# Editing a minibinder against H protein

The target is H protein: MSTKFKTVITTAGAAKLAAATVPGGKKVNLSAMAVGDGNGKLPVPDAGQTKLVHEVWRHALNKVSVDNKNKNYIVAELVVPPEVGGFWMRELGLYDDAGTLIAVANMAESYKPALAEGSGRSQTCRMVIIVSSVASVELTIDTATVMATQDSRV

The starting binder is: SSEDYAILDAAQEDLFEIVEEAFENGEPVSEDDLDRLAEKYGIRVYAAPPPAPNGKLIAYILIKVSPQ

Predicted structure:
């Protein structure tokens, strides 16, 4: 039996991305990523999800970008800084500014130690979404807030 | 860190070339190419099940873990 990990675009996410391809349609502003521990089990992502199985941490994205050459390639980045931890990372969720879960993934479980457990580790996660129409997703970046309050990245 | 960003930026460029080539050829992205990408940069790469050639939404996750 194959044990493959999945990343799925949710039904709500697909609808929002499709609506954003329509001229004059509402654009999608990706804003946050959440980490979950699957409530102790590796979850199986489902397109009907509206939230993670068991969220343990959430933060505003460190970066959202669109590739210069391929405008349908969207990159959302989250840094889990050294001081954040004491949990297993089993799932990731990408949210827009309205709080809609756009995409959800599981992954090979990885323990993120808390800083008090020794030297903390930084984990940088990029979710790359390839969309069939490029004009629909706007970048929303708040690097000043992230850098001022999250100086553990560097 | 700046080192982690440089690694992820390079891996992302390679990922985009892999995806673009598969797209041009009308073929799914190769799991072997993704495995080689992960090994080359010392990162974890997670993909949806192989996308259909007409796939409209595809997602990949790249993870770099760094000691502090």
């Amino acid at each position: 039996m194959s044990t493959k990990f999945k990343t799925v675009i949710t039904t709500a996410g697909a609808a929002k991305l499709a609506a954003a391809t329509v001229p004059g349609g509402k654009k999608v502003n990706l804003s946050a990523m959440a980490v979950g521990d699957g409530n102790g089990k590796l979850p199986v992502p489902d397109a009907g999800q509206t939230k993670l199985v068991h969220e343990v941490w959430r933060h505003a994205l460190n970066k959202v970008s669109v590739d210069n050459k391929n405008k349908n390639y969207i990159v959302a980045e989250l840094v889990v800084p050294p001081e954040v931890g004491g949990f297993w990372m089993r799932e990731l969720g990408l949210y827009d500014d309205a709080g809609t879960l756009i995409a959800v993934a599981n992954m090979a479980e990885s323990y993120k130690p808390a800083l008090a457990e020794g030297s903390g580790r930084s984990q940088t996660c990029r979710m790359v979404i390839i969309v069939s129409s490029v004009a629909s997703v706007e970048l929303t970046i708040d690097t000043a807030t992230v850098m001022a309050t999250q100086d553990s990245r560097v | 860190s700046s080192e982690d960003y440089a690694i992820l930026d390079a891996a992302q460029e390679d990922l985009f070339e892999i995806v673009e080539e598969a797209f041009e050829n009308g073929e799914p992205v190769s799991e072997d190419d993704l495995d080689r990408l992960a090994e080359k940069y010392g990162i974890r790469v997670y993909a949806a099940p192989p996308p259909a050639p007409n796939g409209k939404l595809i997602a990949y996750i790249l993870i770099k873990v760094s000691p502090q």

Every structure and outcome here reflects a model's prediction of the interface, and none comes from a laboratory measurement.

## Q12L

Q12, in the binder's first helix, rests against target V75 and hydrogen-bonds to target R126. Replacing it with leucine is predicted to diminish binding sharply, so the starting design remains the running best.

The mutant cannot be placed reliably on the target. Leucine's side chain cannot hydrogen-bond, and leaving R126 without that partner is a plausible cause.

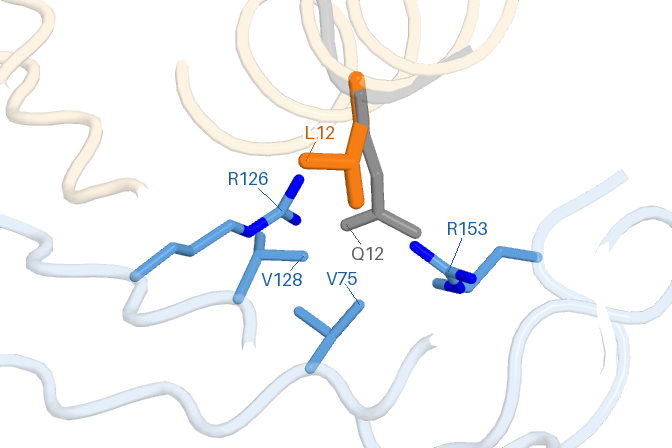
Q12L near target V75, R126, V128 and R153, with the old side chain gray, the new one orange and target residues blue. These views use one predicted model apiece and draw its polar contacts as dashes; some don't hold up in repeat predictions, and the text doesn't count them.

## A47G

A47, in the binder's first strand, only grazes target F5, K6 and T7. With glycine here, computed binding goes up, and the edit is carried forward.

G47 makes equally little contact, but neighboring Y46 gains a backbone hydrogen bond to target T7. Binder Y5 and I58 also settle against target T124 and I130, respectively. Removing the methyl group may let the strand fit more closely.

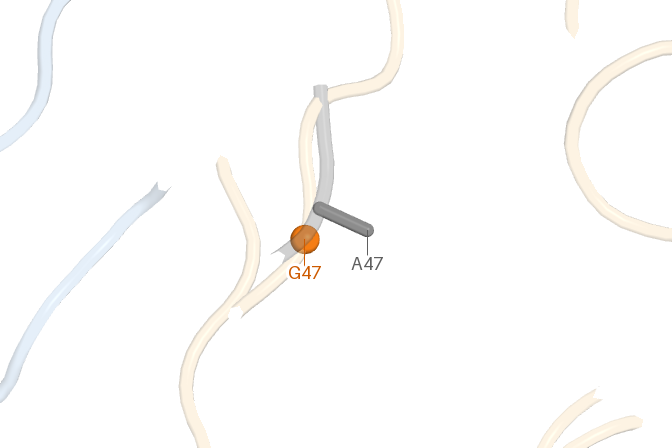
A47G, with no target residue near enough to be drawn.

## G47L

This mutant puts leucine in place of G47, which lies at the fringe of target F5, K6 and T7. It is far inferior by the score, and glycine stays.

No trustworthy bound arrangement emerges. Since glycine also outperforms alanine, the position probably has little room for a side chain.

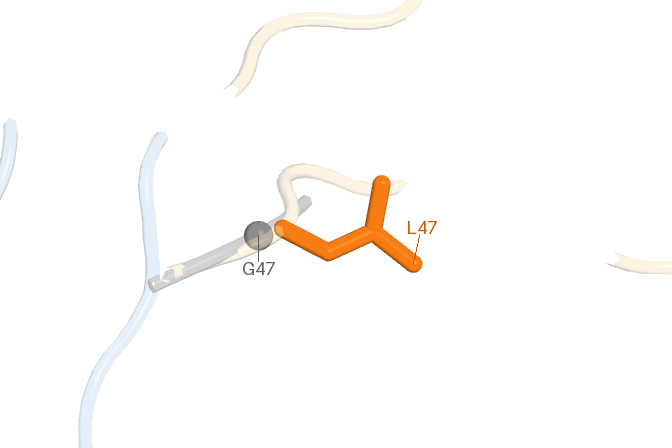
G47L, with no target residue within drawing range.

## Y60F and I61F

Both edits fall in the binder's second strand. Y60 pairs its backbone with target V128 and leans on I130, while binder I61 contacts target A105 and M127. Computed binding holds steady with both as phenylalanine, and neither edit is kept.

F60 preserves the tyrosine's contacts. F61 meets target L92, A105, M107 and C125 and makes a backbone hydrogen bond to T7, but leaves M127. Touching more residues brings no evident benefit.

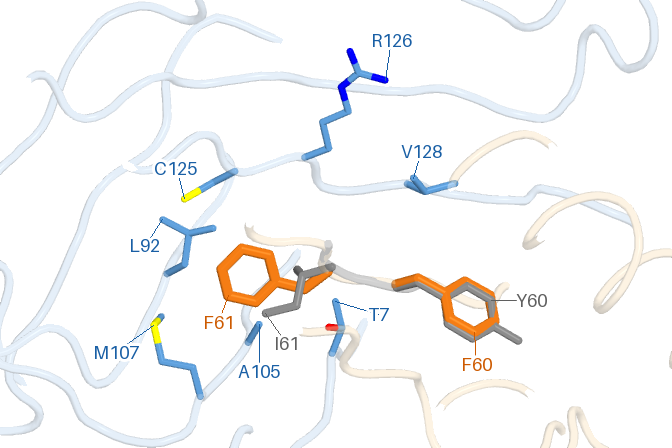
I61F and Y60F among target T7, L92, A105, M107, C125, R126 and V128.

## I58L and V65D

In the same strand, I58 holds target I130 through both a backbone hydrogen bond and packing, while V65 lies against target Q123. Together, leucine at 58 and aspartate at 65 are expected to enhance affinity, and both join the running best.

L58 keeps the backbone bond but loses the packing. D65 adds a hydrogen bond to Q123, and binder I61 gains a backbone bond to target T7. A carboxylate suits glutamine's amide, although this mutant alone cannot divide the credit.

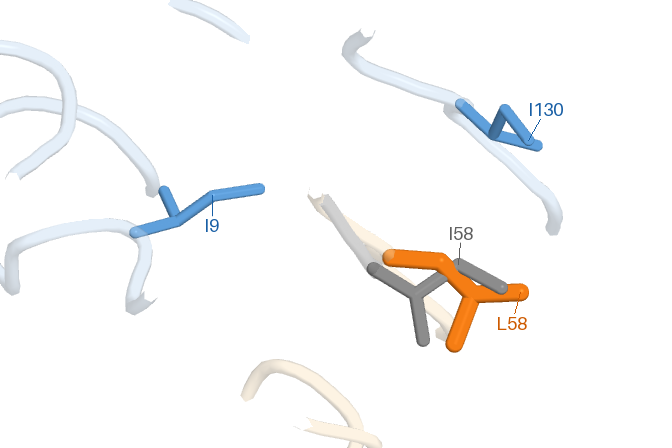
I58L beside target I9 and I130.

## K56E

Binder loop residue K56 hydrogen-bonds to target S132, backbone to backbone. Reversing its charge with glutamate leaves predicted affinity about the same, so lysine stays.

The bond survives, as main-chain bonds often do when a side chain changes. Binder D65 gains a salt bridge with target R121, without apparent advantage.

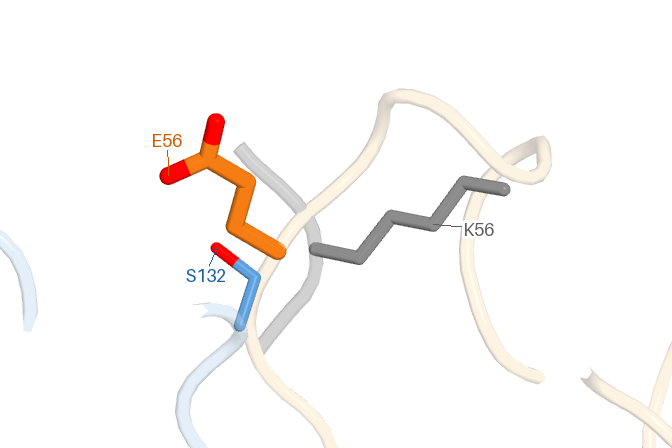
K56E beside target S132.

## A59E

A59, in the binder's second strand, nestles against target T7 and I9. The glutamate mutant is comparable by the score and is not retained.

E59 contacts target T7 and M127, makes a backbone hydrogen bond to T7 and bonds to the backbone of V8. Among other shifts, binder A48 gains a backbone bond to T7 while Y46 and I61 lose theirs. Gains and losses may cancel.

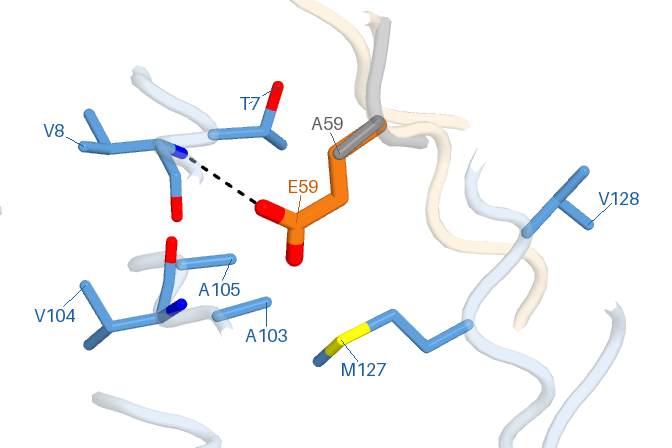
A59E with target residues including T7, V8 and M127.

## G47A

Alanine returns in place of binder G47, which scarcely meets target F5, K6 and T7. Computed binding goes down, and the running best keeps glycine.

A47 is just as peripheral, but binder Y46 and I61 lose their backbone bonds to target T7, even as Y46 gains a hydrogen bond to the backbone of target A108. A single methyl group appears enough to disturb the fit around T7.

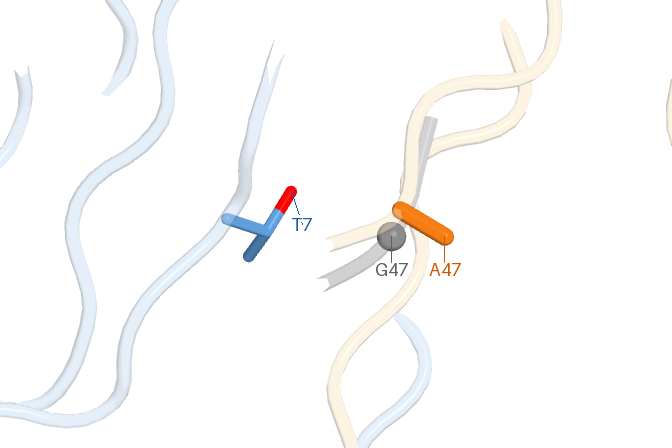
G47A beside target T7.

## K56R

Here arginine replaces binder K56, the backbone partner of target S132. No real change in affinity is expected, and the edit is set aside.

R56 keeps the bond and also rests against S132. With lysine, glutamate and arginine performing alike, charge seems unimportant here.

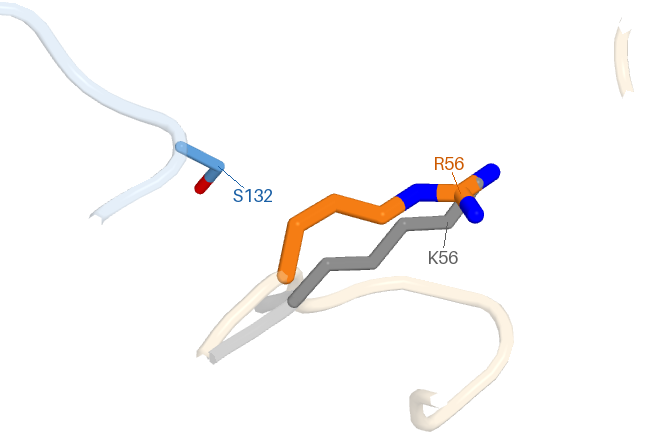
K56R next to target S132.

## L58I

Binder L58, paired through its backbone with target I130, reverts to isoleucine. Computed binding stays level, so leucine remains.

I58 recovers its packing against I130 to no clear effect. Because this mutant still carries D65, it points to V65D as the source of the earlier joint gain.

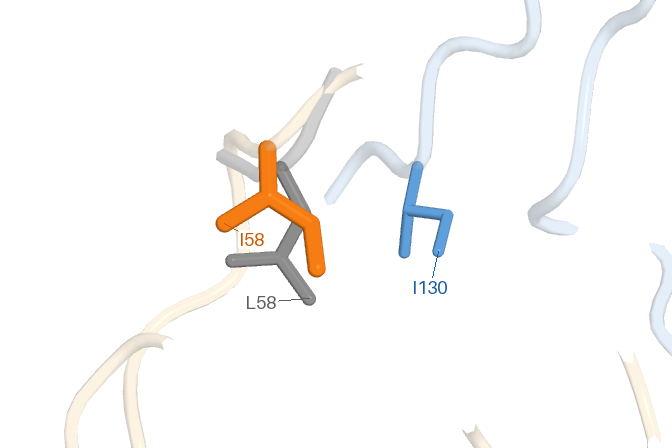
L58I beside target I130.

## A52F

A52 sits in a binder loop and has no lasting contact with the target. Phenylalanine is predicted neither to boost nor to diminish binding, and it is not adopted.

The ring finds no steady partner either, which probably explains why the added hydrophobic surface contributes nothing.

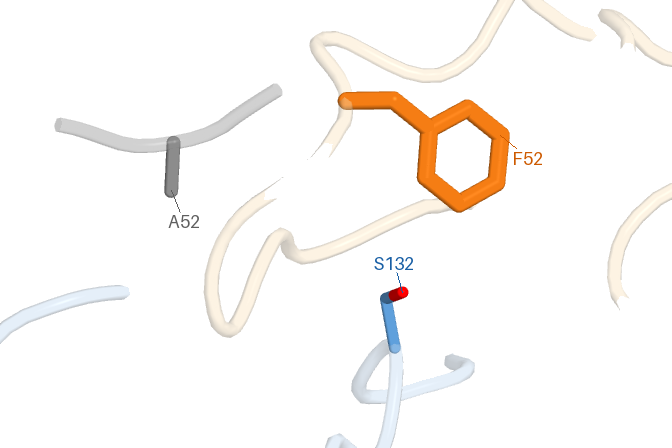
A52F near target S132, with the old binder laid onto the new pose.

## Q68R

The binder's C-terminal residue, Q68, brushes target S119 and G120. Its arginine mutant is roughly equal by the score, leaving the running best unchanged.

R68 only skims target G120 and S122, while binder P49 gains contact with target K6. The terminal side chain may be too loosely engaged to matter.

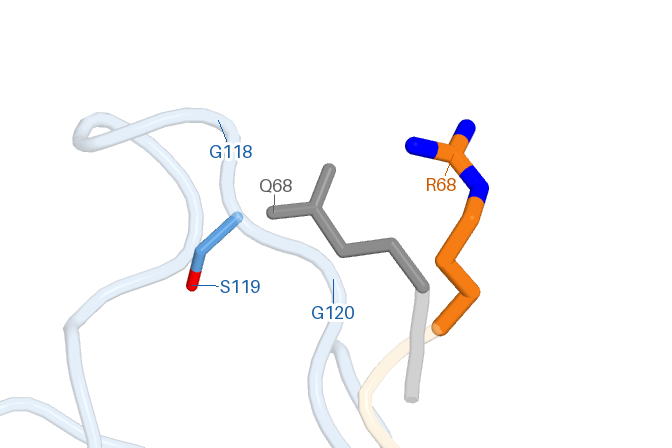
Q68R near target G118, S119 and G120.

## D65S and S66W

Binder D65 hydrogen-bonds to and lies against target Q123, while S66 pairs with the backbone of target S122. Changing them to serine and tryptophan is expected to reduce affinity, so both edits are dropped.

S65 retains a hydrogen bond to Q123 but loses the packing. W66 keeps its backbone bond, presses on target S122 and T124, and hydrogen-bonds to T124. The cost could lie in removing the carboxylate or in accommodating the bulky ring, and the two cannot be separated here.

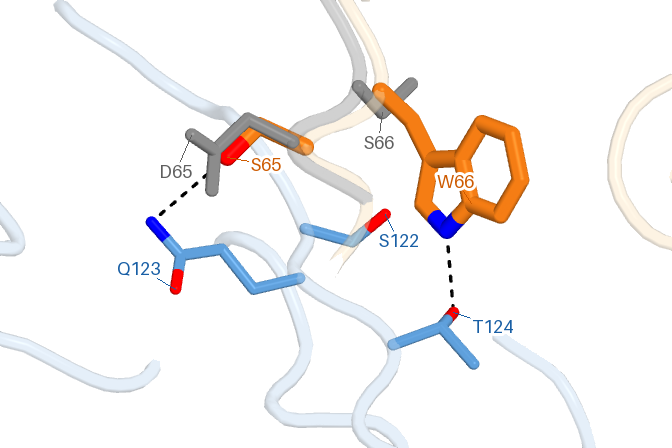
S66W and D65S along target S122, Q123 and T124.

## S1G and L58T

Binder S1, which has no stable target contact, becomes glycine, and L58, the backbone partner of target I130, becomes threonine. Computed binding is essentially unchanged, and neither edit is carried forward.

G1 remains unengaged, T58 keeps the bond, and binder Q68 gains backbone pairing with target G120. Position 58 seems to work mainly through its backbone, since leucine, isoleucine and polar threonine all serve.

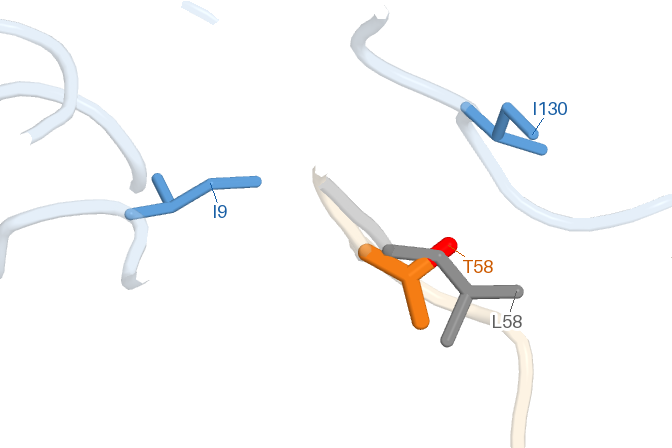
L58T beside target I9 and I130.

## K64N

K64, in the binder's second strand, shares a backbone hydrogen bond with target T124. Asparagine is predicted to diminish binding, so lysine is retained.

N64 makes the same bond, and the contacts do not explain the decline. One possibility is asparagine's lower tendency to form β-strands.

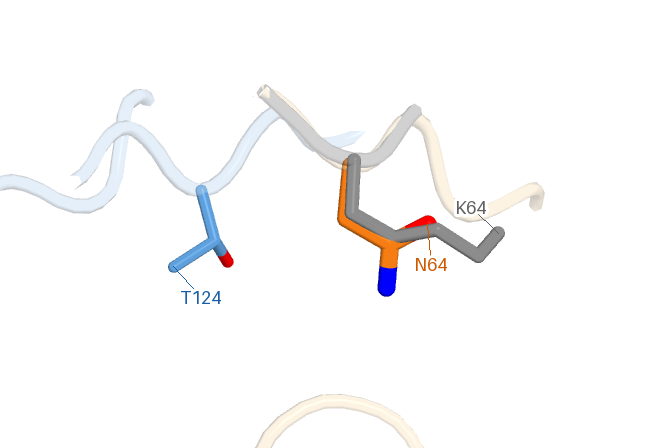
K64N beside target T124.

## I61L

In the running best, I61 touches target A105, M107 and M127 and makes a backbone hydrogen bond to T7. The leucine mutant is superior by the score and becomes the running best.

L61 keeps T7 and A105, trading M107 and M127 for target L92. Binder Y46 and Q68 gain hydrogen bonds to the backbones of target A108 and G120, respectively, while D65 loses its packing against target Q123. Phenylalanine also reaches L92, so leucine's overall fit in this hydrophobic patch is a likelier explanation than that contact alone.

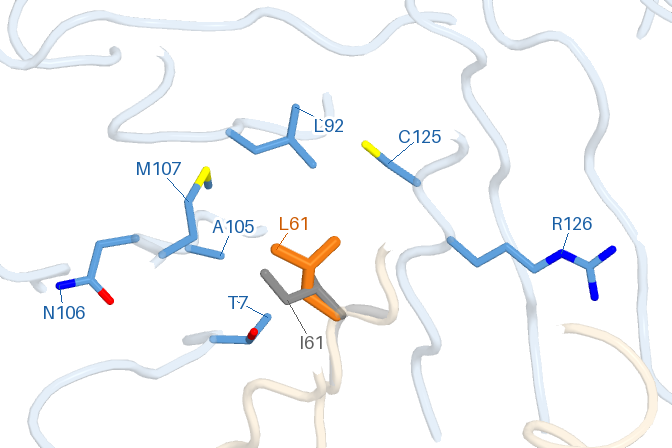
I61L among target residues including T7, L92, A105 and M107.

## Y60F

Binder Y60, which pairs with the backbone of target V128 and leans on I130, now becomes phenylalanine with no accompanying edit. Predicted affinity is much the same, and tyrosine stays.

F60 maintains both contacts, suggesting that the hydroxyl is dispensable.

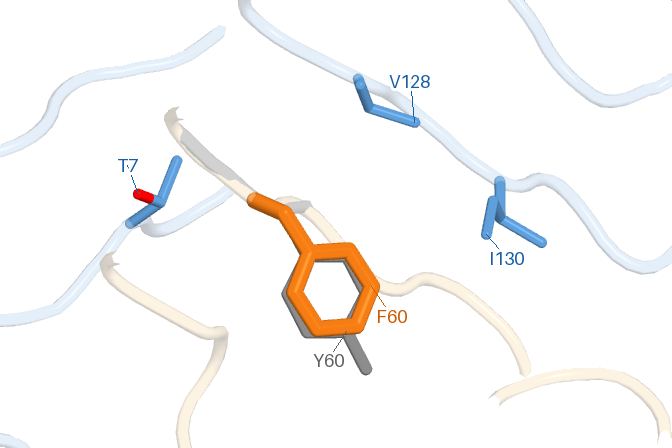
Y60F near target T7, V128 and I130.

## The design with A47G, I58L, I61L and V65D

The overall best carries these four edits. It is far superior to the start by the score, and its interface is predicted with confidence.

Its sequence is: SSEDYAILDAAQEDLFEIVEEAFENGEPVSEDDLDRLAEKYGIRVYGAPPPAPNGKLLAYLLIKDSPQ

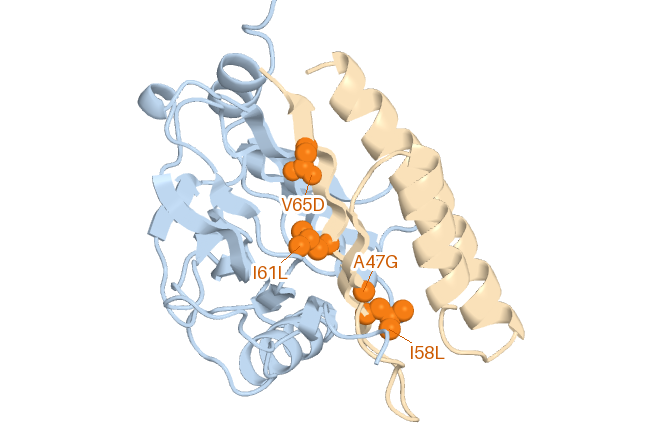
The final complex, with the target pale blue, the binder pale orange and side chains that differ from the start as orange spheres.

## What this target wants from a binder

The predictions favor a strand that pairs with the target's own. Binder positions 56, 58, 60, 62, 64, 66 and 68 make backbone hydrogen bonds along the target from S132 to G120. Several tolerate other side chains, although 64 prefers lysine to asparagine.

Between those bonds, binder L57, A59, L61 and I63 supply hydrophobic packing. Leucine is the best residue tried at 61, facing target L92 and A105. Position 65 meets polar target Q123 and favors aspartate over valine. In the first strand, glycine at 47 appears to let both itself and Y46 make backbone bonds to target T7.

The first helix adds polar contacts, with binder Y5 bonding to target E77, and binder D9 and Q12 engaging target R126. Farther along, binder L15, F16, V19 and F23 cover target V128 and I130. Of these helix positions, only 12 is tested here.

Above all, the predictions argue against bulk at 47 and against exchanging the hydrogen-bonding Q12 for leucine. They favor matching each side chain to the local space and polarity, since extra contacts alone often leave computed binding no higher.